How does a nanobody hold a surface that mixes oily side chains with charged ones? The site on this target, a DUF3781 domain-containing protein from an unclassified Spiroplasma, sets tyrosines and leucines among glutamates and lysines. Covering the first group is generally favorable, while burying the second is costly unless polar partners replace the lost water. All structures and outcomes here are computed predictions, and real binding may differ.

Target sequence: MSFYQKNEYNLSTHSYYRIKQRLNLNVSDLELRGKVNEIISRSTYSWETKKDLYIQSNINEIYFVIDKASKLIVTATKISYSKQLEILENEK

Starting nanobody: QVQLVESGGGLVQVGGSLRLSCVVSGSVSNINNMGWYRQAPGKRREMVADINFVGRTLYAGSVKGRFTISRDNAKKTSYLQMNNVKPEDTGVYYCRLISGRVYWGQGTQVTVSS

Co-folded model of the target and the binder:
């Protein structure tokens, strides 16, 4: 369990529907934050850049993308292994 | 100061085997990814294999089933086991480390001969 998995994260106002849709979560908007943080607490893999934290949801290779400064989940998206390497190798 | 030192390169016959090692020295924390790249004369450097800190691997299609990447976290070392080598495997092999930033080794020559 990483240090990041013990934090609780808020969702950005623009990401609610995208997160529910991409993770196929059948929960109310009221329950969504709690469900997402439960998934994060069980994550088996994460990585980061200077600005963002990427936490694998373990659902369809989808990662929560978290802005480190605000601690907001800004989106959830599929990131392949090769795409991850692209992001990490090009960051400076 | 971080240094990556490759070893194990050399001459190998077609169909043979070779094991490359990459030892990381110096102060690094949280080694996320260790990988191997290669470059043949006149060609762009290409990814060969990568392994992350939880043991998940990625291989180039051209080496899948023939090459195996592994890592020993206690020794800060990655290994590339090259089996059933082909002439197209000839090139300079570079170790690459991701730990907050990208680090490269100096390279080791692998030459596959008949």
């Amino acid at each position: 369990m990483s240090f990041y998995q013990k934090n609780e994260y808020n969702l950005s106002t623009h990401s609610y529907y995208r997160i529910k849709q991409r993770l196929n979560l059948n929960v109310s908007d009221l329950e969504l934050r709690g469900k997402v943080n439960e998934i994060i607490s069980r994550s088996t893999y994460s990585w980061e850049t200077k600005k963002d934290l990427y936490i694998q949801s373990n659902i369809n290779e989808i990662y929560f993308v978290i802005d480190k400064a605000s601690k907001l989940i800004v989106t959830a998206t599929k990131i392949s292994y090769s795409k991850q390497l692209e992001i990490l190798e090009n960051e400076k | 100061q971080v240094q990556l030192v490759e070893s194990g390169g050399g001459l190998v016959q077609v169909g043979g085997s070779l094991r490359l090692s990459c030892v990381v020295s110096g102060s690094v924390s949280n080694i996320n990814n260790m990988g191997w790249y290669r470059q043949a004369p006149g060609k762009r450097r290409e990814m060969v294999a990568d392994i992350n800190f939880v043991g998940r691997t990625l291989y180039a299609g051209s080496v899948k089933g023939r090459f195996t990447i592994s890592r020993d976290n206690a020794k800060k070392t990655s290994y590339l086991q090259m089996n059933n080598v082909k002439p197209e495997d000839t090139g300079v092999y570079y170790c690459r480390l991701i730990s907050g930033r990208v680090y490269w080794g100096q390279g080791t020559q692998v030459t596959v001969s008949s």

Numbering is sequential along each chain, with no antibody scheme. Each mutant is built on and compared with the current lead, initially this starting design.

Do N32L, N52R, L58I and R96Y damage the interface?

Result: Yes, binding likely suffers badly. In the lead, binder Asn52 hydrogen-bonds to target Tyr45 and Tyr81, binder Leu58 rests against that Tyr81, and binder Arg96 forms a salt bridge with target Glu89. Tyrosine cannot supply that charge, but the mutant has no reliable pose to show which substitution matters.

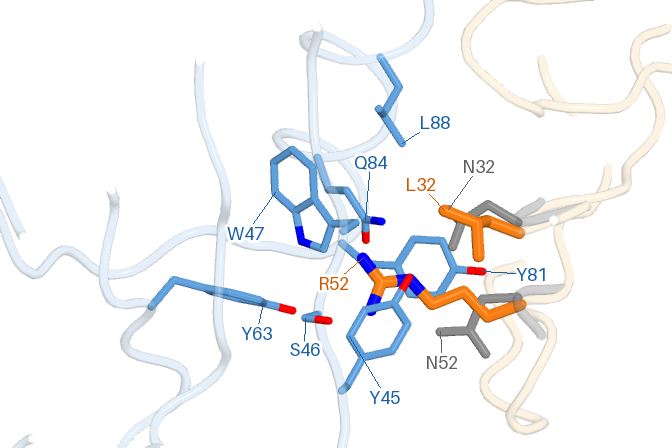
N52R and N32L overlaid on the lead's pose near target Tyr45 and Trp47, with old side chains gray, new ones orange and target residues blue. In every panel, a dashed line is a polar contact in that particular model; some don't hold up in repeat predictions, and the text doesn't count them.

Following N33G and V102Y, how does the binder compare with the current lead?

Result: It is predicted to bind far worse. Binder Asn33 in CDR1 grazes target Tyr81 and Leu85, while Val102 in CDR3 lies against target Glu89. Glycine may loosen one loop or tyrosine crowd the other; the new placement is uncertain.

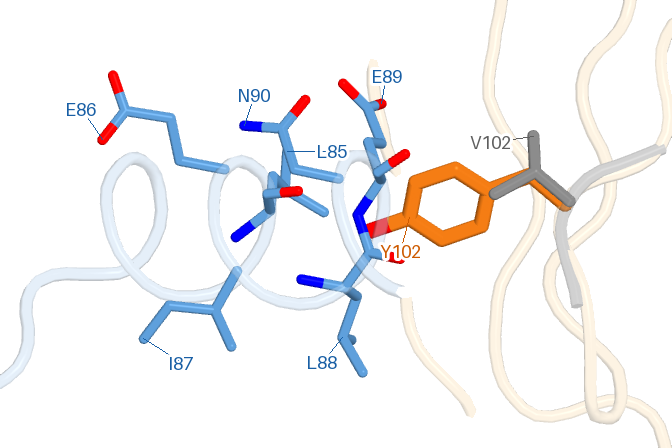
V102Y overlaid near target Leu88 and Glu89.

True or false: a mutant with N32H, D50G, I51N and V102I would outperform the current lead.

Result: False, it is expected to underperform. Binder Asp50 in CDR2 hydrogen-bonds to target Tyr81 and touches Leu85. Glycine has no side chain for either job, a plausible cost, though no dependable pose confirms it.

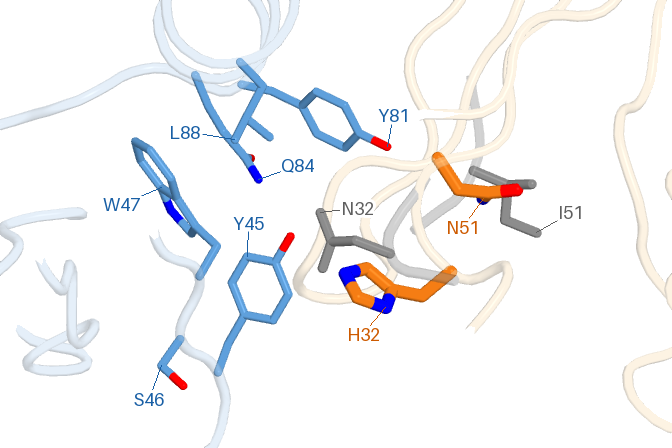
N32H and I51N overlaid near target Trp47 and Tyr81.

Does N33D improve binding, or is it a liability?

Result: It is a large predicted liability, leaving the docking unresolved. Binder Asn33 only brushes the target, yet this similarly sized replacement is enough. Perhaps the amide supports the loop, or a negative charge sits poorly near target Leu85 and Leu88.

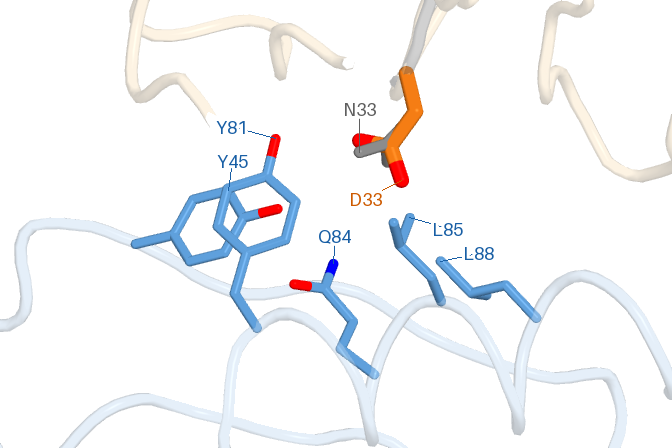
N33D overlaid near target Tyr81, Leu85 and Leu88.

How would binding shift with N32K, N33F, D50R and N52K?

Result: It would likely weaken sharply. Binder Asp50 and Asn52, compact partners for the target's tyrosines, become long and positively charged. Crowding is possible, but no clear pose emerges.

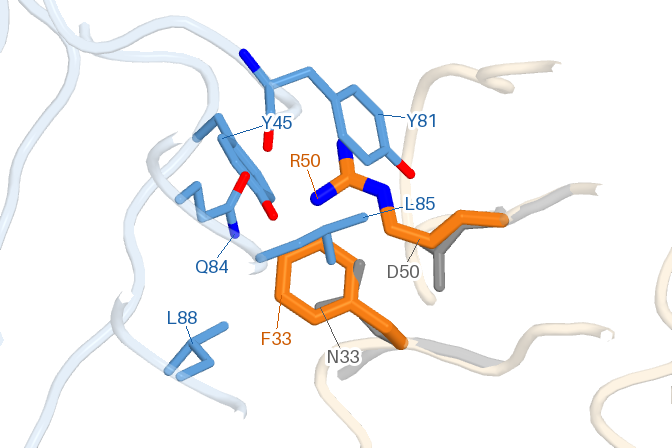
D50R and N33F overlaid near target Tyr81 and Leu85.

Do N32L, N33H, V54S and I98L sacrifice binding strength?

Result: Yes, much predicted strength is lost. Binder Val54 leans on target Tyr45, and binder Ile98 on target Leu88. Both contacts could change, as could CDR1, and the mutant cannot be placed well enough to tell.

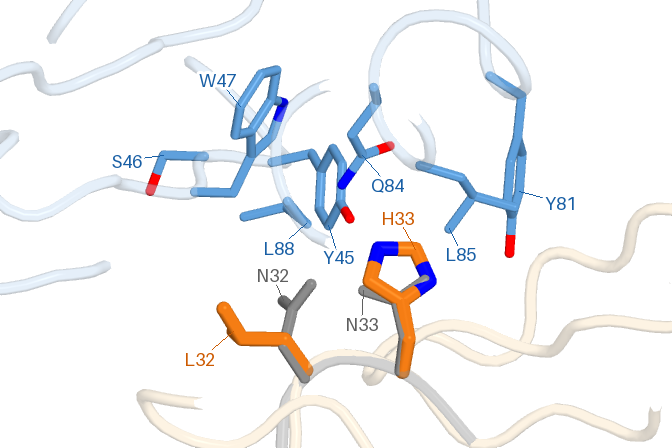
N33H and N32L overlaid near target Gln84 and Leu88.

Do D50A, I51V, N52D and R96F harm the interface?

Result: Yes, binding likely suffers greatly, and the pose is uncertain. Binder Ala50 cannot offer a side-chain hydrogen bond to target Tyr81, nor Phe96 a salt bridge to target Glu89. Either loss could contribute.

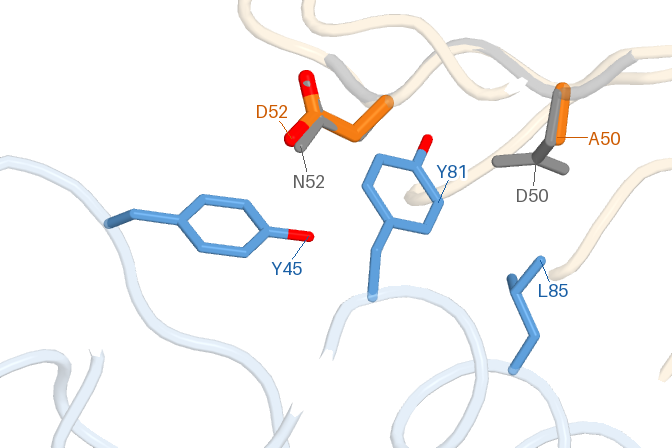
N52D and D50A overlaid near target Tyr45 and Tyr81.

After N32T, N33K, N52S and L58A, how does the binder compare?

Result: It is modelled to bind far worse, with no settled orientation. Shortening binder Asn52 and Leu58 may uncover the target's tyrosines, although Asn33 is also replaced.

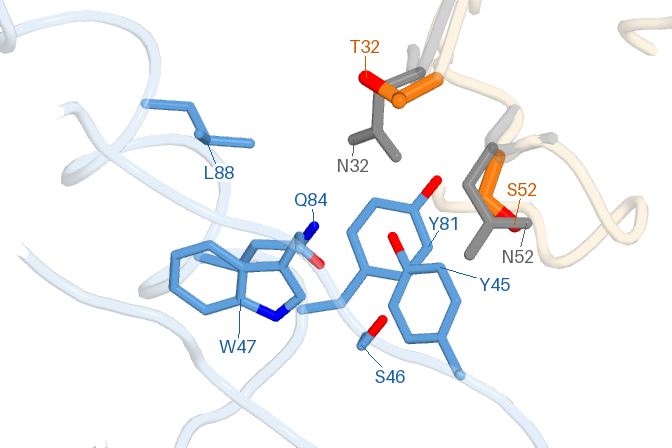
N32T and N52S overlaid near target Tyr45 and Trp47.

True or false: the F53D mutant would beat the current lead.

Result: False, it is predicted to fall behind. Binder Phe53 in CDR2 lies against target Tyr45, and aspartate lacks its ring. That may matter in this background, but the new contacts are unresolved.

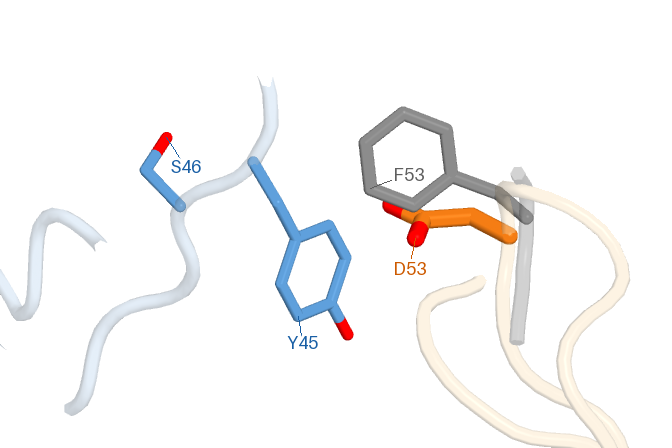
F53D beside target Tyr45 and Ser46.

Are L58R and G100S an improvement or a liability?

Result: They are a serious predicted liability, with no trustworthy pose. Arginine brings charge where binder Leu58 covers target Tyr81. Serine may also restrict CDR3 at Gly100, which skims target Glu91.

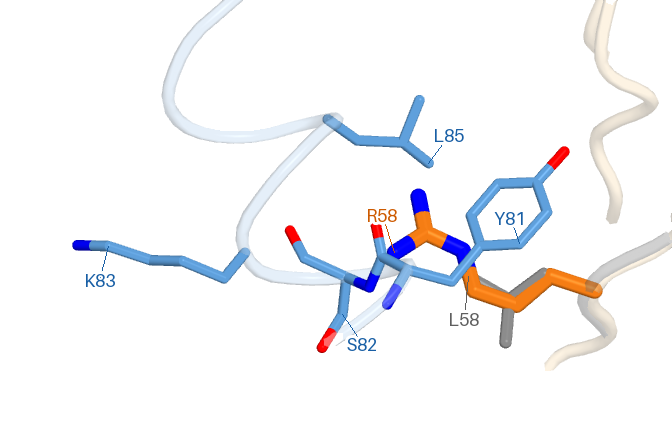
L58R overlaid near target Tyr81, Ser82 and Lys83.

How would binding shift with D50Y, I51L, V54T and R96W?

Result: It would likely weaken greatly. Bulky rings replace binder Asp50 and Arg96, the charged partners of target Tyr81 and Glu89. They may fit poorly, though the docking is too uncertain to say.

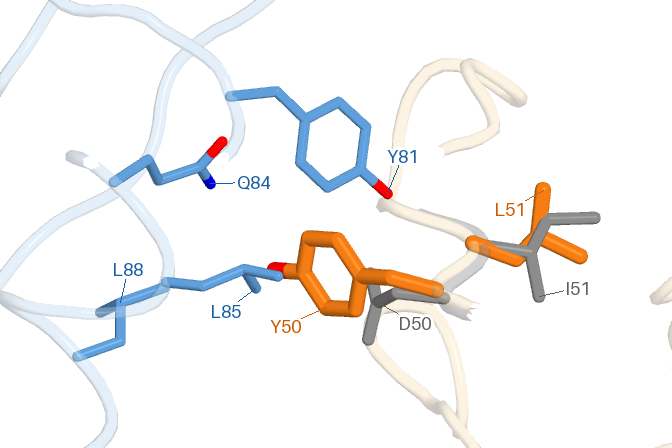
D50Y and I51L overlaid near target Tyr81 and Leu85.

Do D50Y and N52V cost binding strength?

Result: Yes, the expected loss is large, and the pose is unclear. Even with binder Arg96 intact, changing these CDR2 residues fares badly. This suggests that their hydrogen bonds to target Tyr81 and Tyr45 are hard to replace.

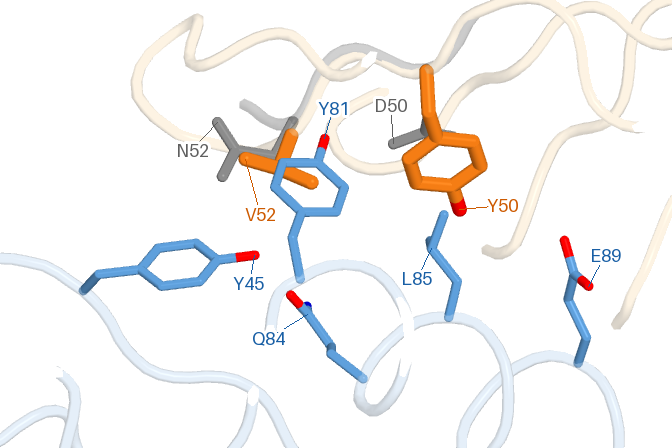
N52V and D50Y overlaid near target Tyr45 and Tyr81.

Do S29F, F53N, R101S and V102T damage the interface?

Result: Yes, binding likely suffers heavily. Binder Ser29 and Arg101 make no lasting target contact, while Phe53 and Val102 meet target Tyr45 and Glu89. The latter pair become polar, but without a credible pose the cause stays open.

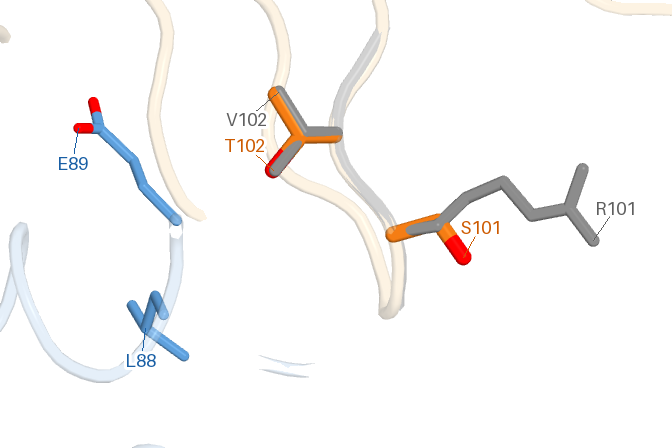
V102T and R101S overlaid near target Leu88 and Glu89.

Following F53D and R56Q, how does the binder compare with the current lead?

Result: It is predicted to bind better and becomes the current lead. Binder Asp53 only grazes target Tyr45. Binder Gln56 gives up arginine's salt bridge to target Glu61, but keeps the backbone hydrogen bond and packing with target Tyr81. These contacts do not explain the gain. Since F53D alone fares worse, R56Q makes the difference alongside Asp53, though it is untested by itself.

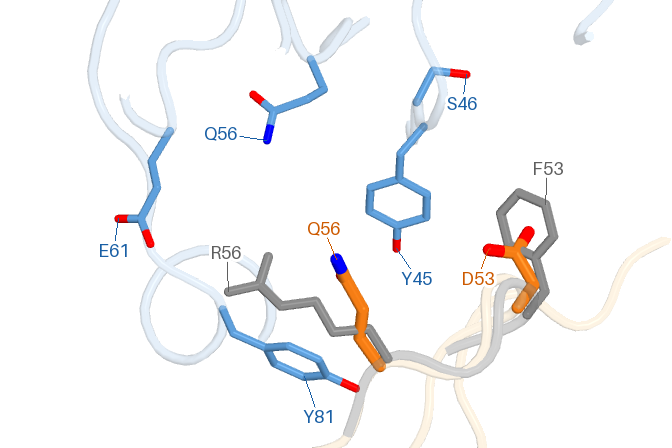
R56Q and F53D near target Tyr45, Glu61 and Tyr81.

True or false: adding S29W, N30H, V54G and L58M would outperform the current lead.

Result: True, it is expected to, and all four are carried forward. Binder positions 29 and 30 previously had no steady contact; now Trp29 spreads across target Glu48, Thr49 and Lys50, and His30 brushes Glu48. Binder Gly54 largely releases target Tyr45, while Met58 keeps target Tyr81 but leaves Ser82.

Elsewhere, binder Asn32 gains a hydrogen bond to the backbone of target Glu48 and contact with Leu88, and the backbone of binder Ile51 bonds to target Tyr81. Binder Tyr37 loses its hydrogen bond to target Glu89, and binder Asn52 its packing against target Tyr45. The broad tryptophan ring plausibly extends the interface, but no substitution can be credited alone.

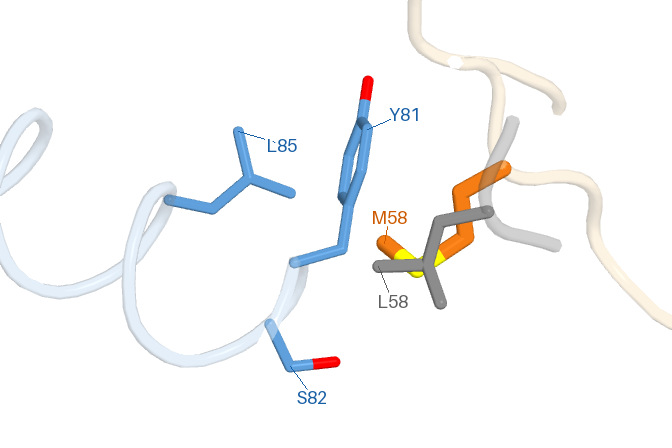
L58M beside target Tyr81, Ser82 and Leu85.

Do N33F and R96Y improve binding, or are they a liability?

Result: They are a large predicted liability, without a reliable pose. Binder Asn33 now nestles against target Leu85, where a ring may not fit, and Tyr96 cannot retain the salt bridge to target Glu89.

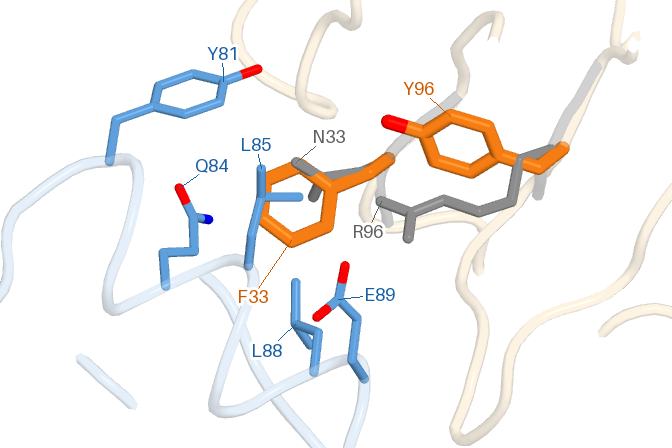
N33F and R96Y overlaid near target Leu85 and Glu89.

How would binding shift if the binder took on R96K?

Result: It would probably strengthen, and this mutant becomes the current lead. Like arginine, binder Lys96 lies against target Glu89 and forms a salt bridge with it. The unchanged contacts leave the gain unexplained, though the slimmer positive tip may fit more easily.

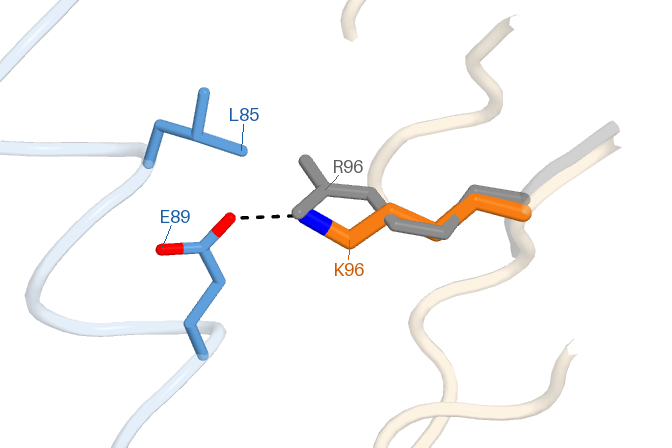
R96K beside target Leu85 and Glu89.

Do N32F, D50E, N52L and D53Y sacrifice binding strength?

Result: Yes, predicted strength drops sharply. In the lead, binder Asn32 hydrogen-bonds to the backbone of target Glu48, Asp50 to target Tyr81, Asn52 to target Tyr45, Gln84 and Tyr81, and Asp53 to target Tyr45. Larger or nonpolar replacements probably disturb this network, though their placement is unknown.

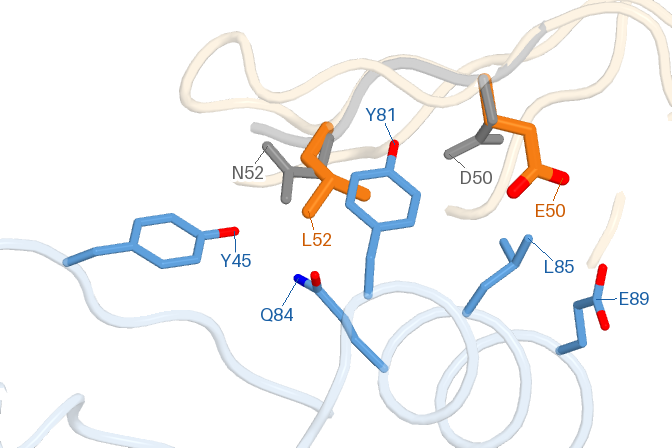
N52L and D50E overlaid near target Tyr45, Tyr81 and Gln84.

The best design overall carries S29W, N30H, F53D, V54G, R56Q, L58M and R96K. It is predicted to bind far better than the start, with a confidently modelled interface.

Final nanobody: QVQLVESGGGLVQVGGSLRLSCVVSGSVWHINNMGWYRQAPGKRREMVADINDGGQTMYAGSVKGRFTISRDNAKKTSYLQMNNVKPEDTGVYYCKLISGRVYWGQGTQVTVSS

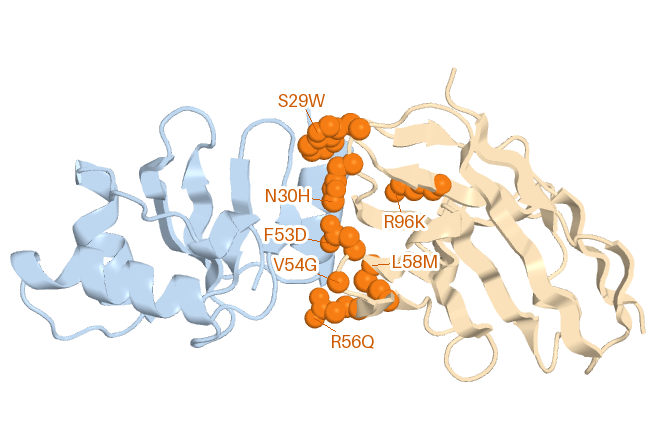
The final complex, with the target pale blue, the binder pale orange and side chains that differ from the start as orange spheres.

The predictions favor a binder that surrounds target Tyr81 and Tyr45 with compact polar groups: Asp50 and Asn52, with Asp53 when accompanied by Gln56, and Met58 covering the Tyr81 ring. In CDR1 they favor keeping Asn32 and Asn33 beside target Leu88 and Leu85, with a broad side chain such as Trp29 over target residues 48 to 50. In CDR3 they favor a positive charge at 96, preferably lysine, for target Glu89, supported by the aliphatic Ile98 and Val102.

They disfavor aspartate at binder position 33, and every mutant that alters 32, 33, 50 or 52, or puts a ring at 96, fares worse. Most of those changes come in groups, so the individual warnings remain tentative.